# Reading a nanobody's interface with a peroxiredoxin

The target is a glutathione-dependent peroxiredoxin, an enzyme that reduces peroxides. The site considered here is formed mostly by helices and loops, and it mixes nonpolar and charged side chains.

Target sequence: MTFKVGDKLPEGSFTRMGESGPEAISTEELFSGKKVVLFAVPGAFTPACSDTHLPGFVVHFDAISAQGIDAIACMAVNDVFVMDAWGRAGNADNLEMLSDGNGDYTAALGLELDARVWGLGVRSKRFAMIVNDGVIELLNIDEAAVESTSAEVILSALKS

Starting nanobody (VHH): QVQLVESGGGLVQAGGSLKVSCAASGRTYGILAMAWFRQAPGKEREFVSGITWIRVAEYADSVKGRFTISRDNTKNTVSLQMDSLKPEDTAVYYCAAISEIPLTLGPARDYEYWGQGTQVTVSS

Backbone model:
């Protein structure tokens, strides 16, 4: 199944680290009535994700929020403990760090990356979305490097 | 950043063998794959072979069974053993490296680091 601008996101859930430990959060809770930037990485702690992609959204958090964005969320096919640790290491306290630990939501999006040749199993492609009340307004997918999915590109798109 | 230096190119008769090597230096801990591309005069640069950090190798159809890519565990060195060489293998062979997780190993645009190339000439 392939999604595009104008489509409503599929229903699903993620795991995030709450104050009392791991907790589920539904796509309804994340997206309903909200304008959200959602970006995804092939894996927490991998070099480009840690050196460039996550830091970009951390640095630009205030500027992106000022454009009417209610939340910035990062998703990956990693368990919640990894996502929480990665968020703390990257000073990403202001971002929603979302675990798609079984890869179910990534599969529902049709954005799986077969990373078995790198010893990573099936992961997410690198993408970034602007989502308004569950409807996709922008979807960029990068083939490797952080290019069209960067925080800078998302911020520029929001300002135009 | 990362520097890549190729070696081992040269002139060889059709049916012969040649080994090219690529040494990576600099910030190499982030390299996820290394690959060989080649470019003949008047043609586009094409994927020849690539190898991931866990030594999973891929080959272009035109070189399968004739070329073997390998990585040295103790060095950041990747080698391409080229057997049963043909005149159509004549090209400049470029080493490339990527620190991102690409969709596939083949597209040249995904590789961040490139060597200067080494000429391989196969005479008939």

On the target, the site comprises helical residues P47, A48 and R116 to W118, strand residue L113, and loop residues P42, G119, L120, K125, R126 and E143 to A145. Numbering is sequential along each chain, with no antibody scheme applied.

All structures and outcomes here are computed predictions, and none comes from an experiment. Each mutant is made from the parent, meaning the best design so far, and compared with it. The mutations lie in the nanobody's binding loops, CDR1 to CDR3.

## I54→H

Q: What does I54→H, a more polar side chain in CDR2, do?

A: The mutant is predicted to bind more weakly. Neither it nor the starting design can be placed reliably on the target, so contacts cannot explain the difference. I54 stays.

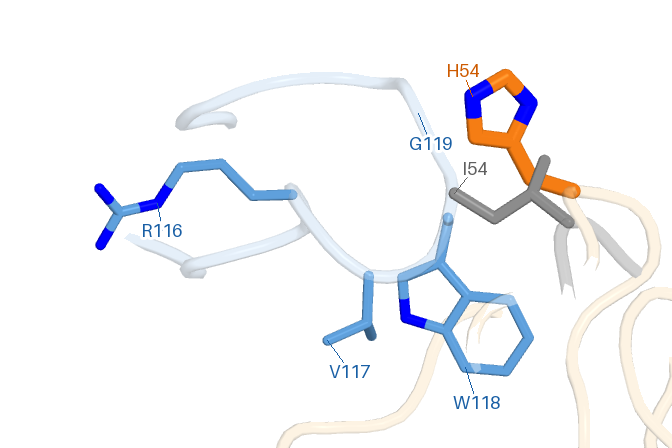
I54→H beside target R116 to G119, with the old side chain gray, the new one orange and target residues blue. These views use one predicted model apiece and draw its polar contacts as dashes; the discussion ignores those that don't recur across predictions.

## D110→W

Q: What happens when D110→W trades an acid in CDR3 for a large aromatic group?

A: Predicted binding is about the same. The nanobody still has no well-defined position on the target, and the parent keeps D110.

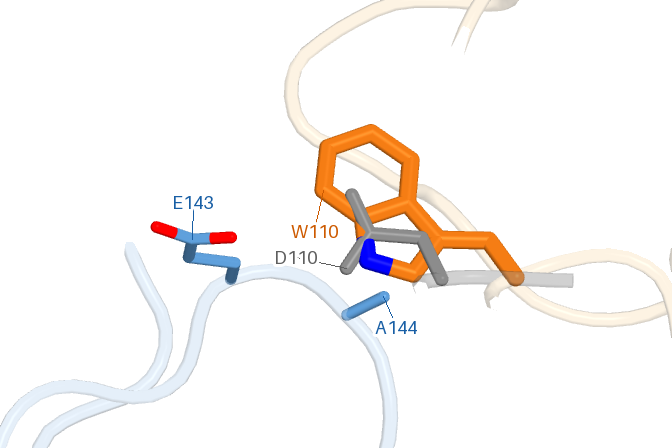
D110→W with target E143 and A144.

## A33→G and I101→G

Q: How does the design fare with A33→G in CDR1 and I101→G in CDR3?

A: It is expected to be a weaker binder. Glycine removes nonpolar surface and loosens loops, but without a dependable complex these are only possible causes. Neither mutation can be singled out, and both are dropped.

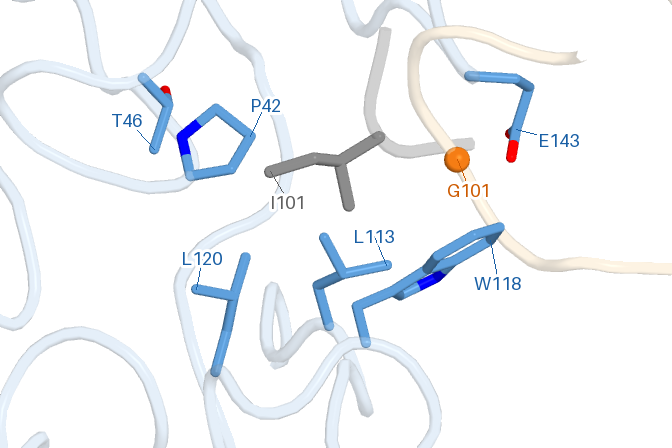
I101→G among target residues including P42, W118 and L120.

## L32→H and I54→T

Q: Suppose L32→H in CDR1 accompanies I54→T in CDR2. What follows?

A: Weaker binding is predicted, so the parent stands. Both mutations make a hydrophobic position more polar, as I54→H does. That may be the cost, though the placement remains too uncertain to tell.

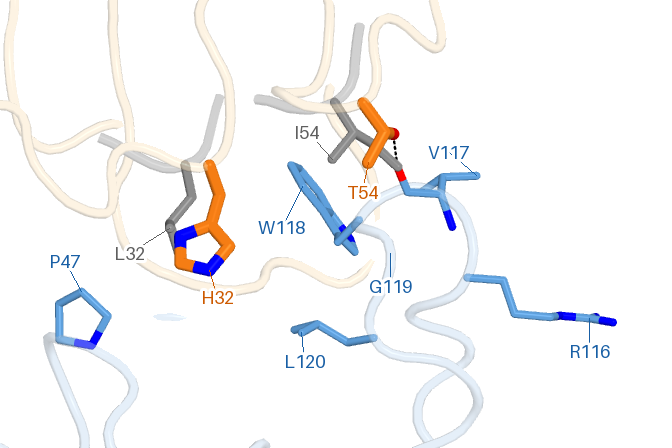
L32→H and I54→T near target P47 and R116 to L120.

## E100→R and I101→E

Q: What comes of rearranging CDR3's charges with E100→R and I101→E?

A: This pair is predicted to bind more weakly and is discarded. One mutation reverses a charge and the other puts an acid at a nonpolar position. There are no trustworthy contacts to show which matters.

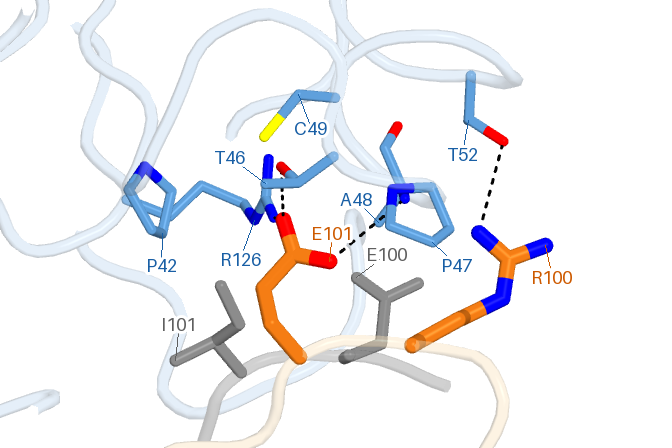
E100→R and I101→E with target residues including P42, A48 and R126.

## W53→Y

Q: Does exchanging one aromatic residue for another, W53→Y in CDR2, matter?

A: Yes, the mutant is predicted to bind more tightly, and it becomes the parent. The nanobody now has a credible position on the target. Its Y53 lies against target W118 and hydrogen-bonds to that residue's backbone. The smaller ring may fit better here, though there is no reliable tryptophan arrangement for comparison.

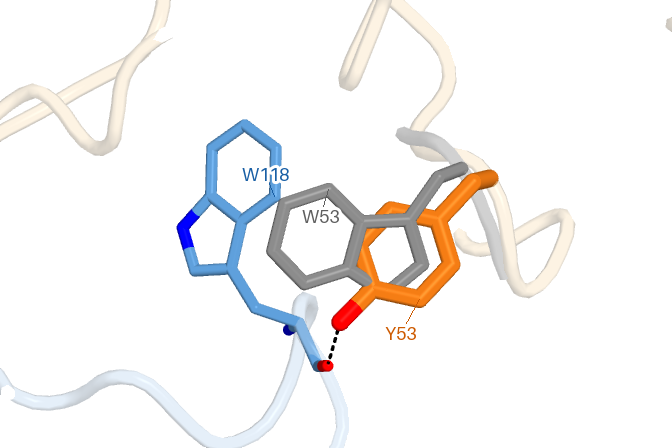
W53→Y next to target W118.

## T52→W

Q: What about enlarging the neighbouring CDR2 residue with T52→W?

A: A much weaker binder is expected. In the parent, T52 hydrogen-bonds to the backbone of target V117 and nestles against V117 and W118. With tryptophan, the complex is no longer well defined. The spot probably lacks room for so large a ring, and threonine is retained.

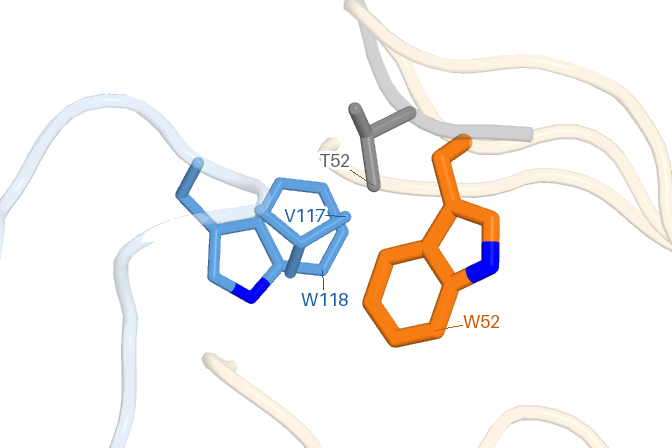
T52→W beside target V117 and W118.

## D110→P

Q: How does D110→P in CDR3 compare with the parent?

A: It is predicted to bind more weakly and is set aside. The parent's D110 touches target A144 but sits near the like-charged E143. Proline removes that charge, yet the nanobody loses its reliable placement, perhaps because proline constrains the loop's backbone.

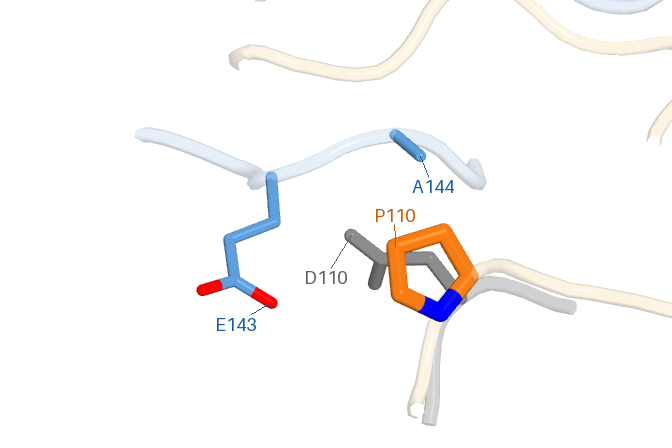
D110→P near target E143 and A144.

## D110→Y

Q: And what does D110→Y do at the same position?

A: It gives tighter predicted binding and is carried forward. Y110 keeps the contact with target A144, rests against E143 and hydrogen-bonds to it. Elsewhere, binder P102 gains contact with A144 while binder E100 loses it.

Replacing a likely repulsion with a hydrogen bond plausibly explains the gain. Losing the charge alone seems insufficient, since neither proline nor tryptophan, the latter tried in an earlier parent, brings a benefit.

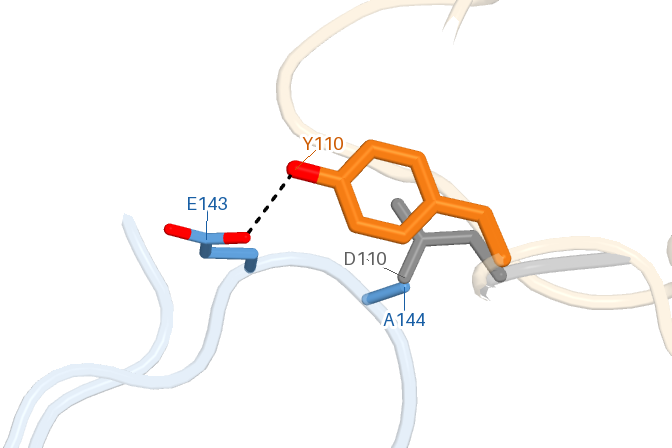
D110→Y alongside target E143 and A144.

## E100→T and P102→A

Q: What results from two smaller CDR3 residues, E100→T and P102→A?

A: The mutant is expected to be a stronger binder, and both mutations enter the parent. E100 touches target A48 and A145, whereas T100 meets A144. P102 leans on target W118 and A144, whereas A102 keeps A144 and hydrogen-bonds to W118 through its own backbone. Binder L103 also loses contact with target K125.

Alanine has a backbone NH that proline lacks, which may permit the new bond. Because the mutations arrive together, neither can take the credit alone.

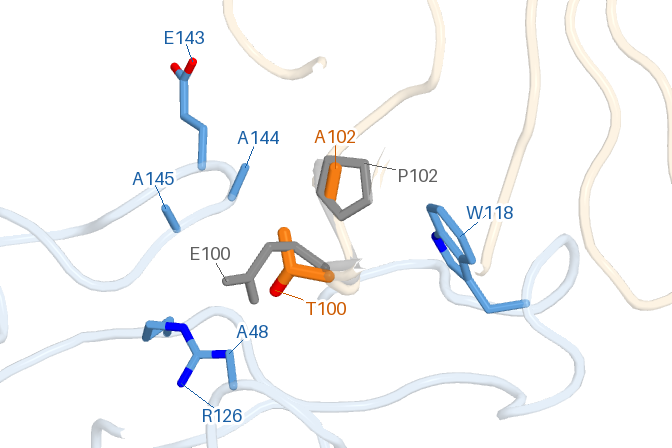
E100→T and P102→A with target residues including A48, W118, A144 and A145.

## L103→R

Q: What is the effect of a positive charge in CDR3, through L103→R?

A: Binding is predicted to weaken. L103 touches target E143, and their backbones share a hydrogen bond. R103 loses both interactions and contacts target L113, forming no salt bridge with the acid. Binder T100 picks up target A145, but the new contacts apparently fail to compensate. L103 remains.

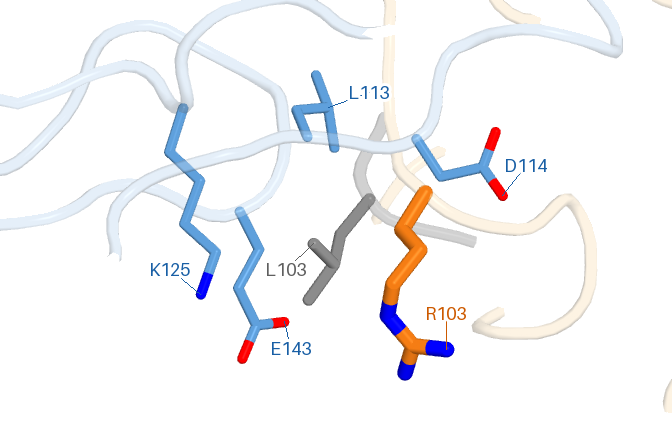
L103→R with target L113, D114, K125 and E143.

## T100→D and L103→P

Q: Where does combining T100→D and L103→P in CDR3 lead?

A: To an expected weaker binder, so neither is kept. D100 exchanges contact with target A144 for A48 and A145, adding a salt bridge to R126 and a hydrogen bond to A145's backbone. P103 touches target L113 and E143 but lacks leucine's backbone hydrogen bond, and binder A102 loses A144.

Both replacements of L103 lose the backbone bond to E143, suggesting that it matters. Aspartate's own effect cannot be separated out.

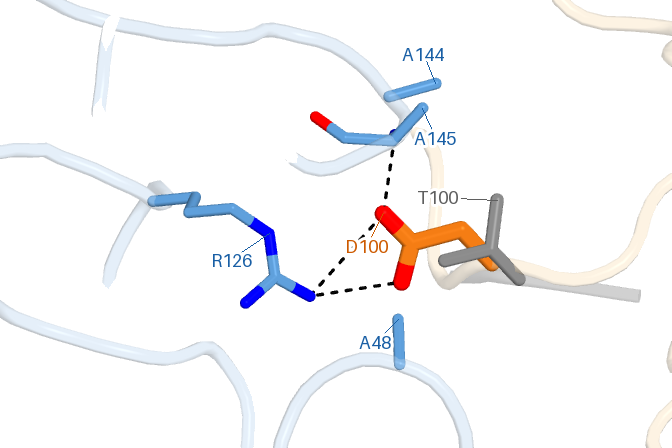
T100→D among target A48, R126, A144 and A145.

## I54→L

Q: Does swapping isomers in CDR2, with I54→L, make a difference?

A: It does: the mutant is predicted to bind more weakly. I54 reaches both target V117 and W118, while L54 reaches only W118. The two are similarly hydrophobic, so the position of the branch probably matters. The parent keeps isoleucine.

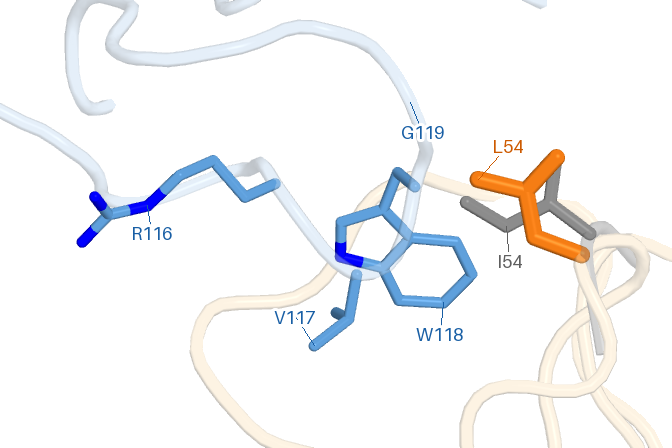
I54→L beside target R116 to G119.

## V56→I and L105→K

Q: How do V56→I in CDR2 and L105→K in CDR3 fare together?

A: Far weaker binding is predicted, and the pair is rejected. Binder residue 56 touches target V117 either way. L105 lies against target W118, but K105 finds no lasting partner on the target. Losing that nonpolar contact is the likelier cause, although the extra bulk of I56 could contribute.

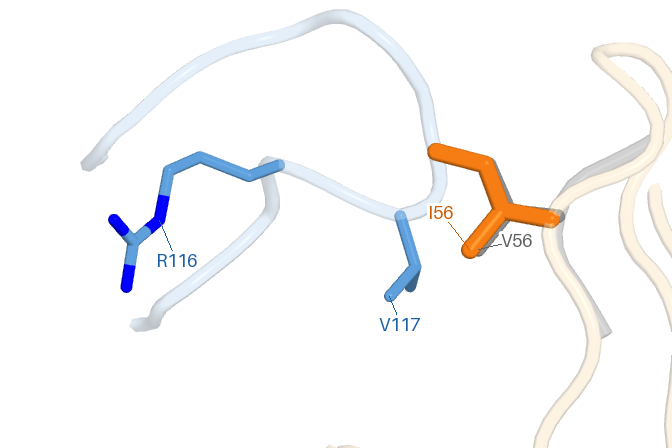
V56→I near target R116 and V117.

## L32→W

Q: What does the broader side chain of L32→W do in CDR1?

A: The mutant is expected to be a much weaker binder, so L32 stays. W32 retains leucine's contacts with target P47 and W118 and adds T46, while binder L103 regains target K125. These contacts do not explain the loss, though the larger ring might strain the fit.

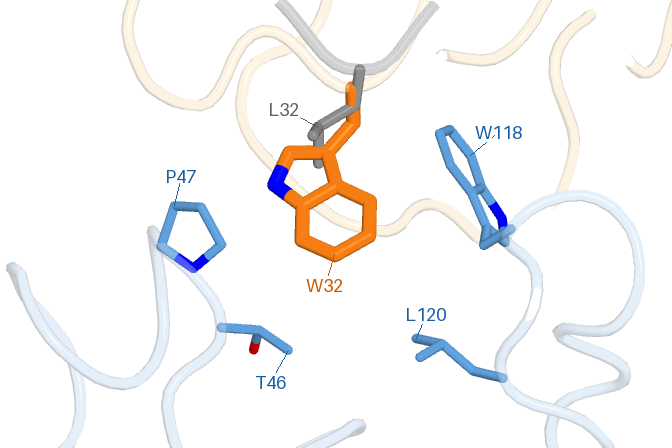
L32→W with target T46, P47, W118 and L120.

## The resulting design

The best design carries W53→Y, E100→T, P102→A and D110→Y. It is predicted to bind far more tightly than the start, and its interface is modelled with moderate confidence.

Final sequence: QVQLVESGGGLVQAGGSLKVSCAASGRTYGILAMAWFRQAPGKEREFVSGITYIRVAEYADSVKGRFTISRDNTKNTVSLQMDSLKPEDTAVYYCAAISTIALTLGPARYYEYWGQGTQVTVSS

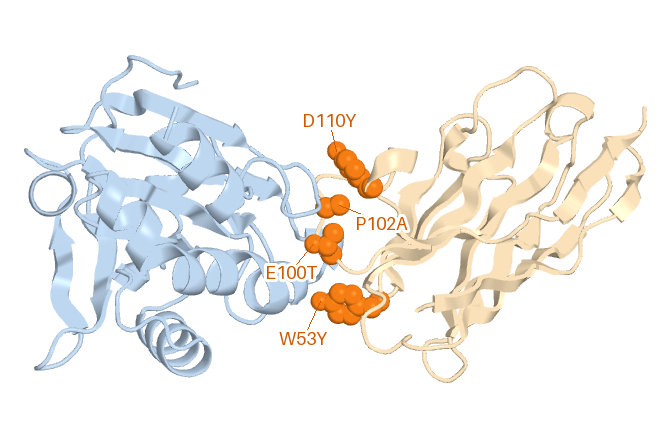
The whole final complex, with the target pale blue, the binder pale orange and side chains that differ from the start as orange spheres.

## What this target wants from a binder

The predictions favor a close, largely nonpolar fit around target W118, supplied by binder L32, A33, I54, I101 and L105, with I54 and V56 covering target V117. They also favor compact T52 and aromatic Y53 in the binder, which hydrogen-bond to the backbone of this target segment.

Around target E143 and A144, the preferred CDR3 offers a salt bridge from R109, a hydrogen bond from Y110 and a backbone pairing from L103. Small residues at binder positions 100 and 102 are favored as a pair, with both touching A144 and A102 also bonding to W118.

The predictions disfavor tryptophan at binder positions 32 and 52, proline at 110, and the tested replacements of I54 and L103. Charges at 101 and 105 also look unfavorable, although each appears only in a double mutant. Overall, they favor preserving side-chain fit and backbone hydrogen bonds over simply adding contacts.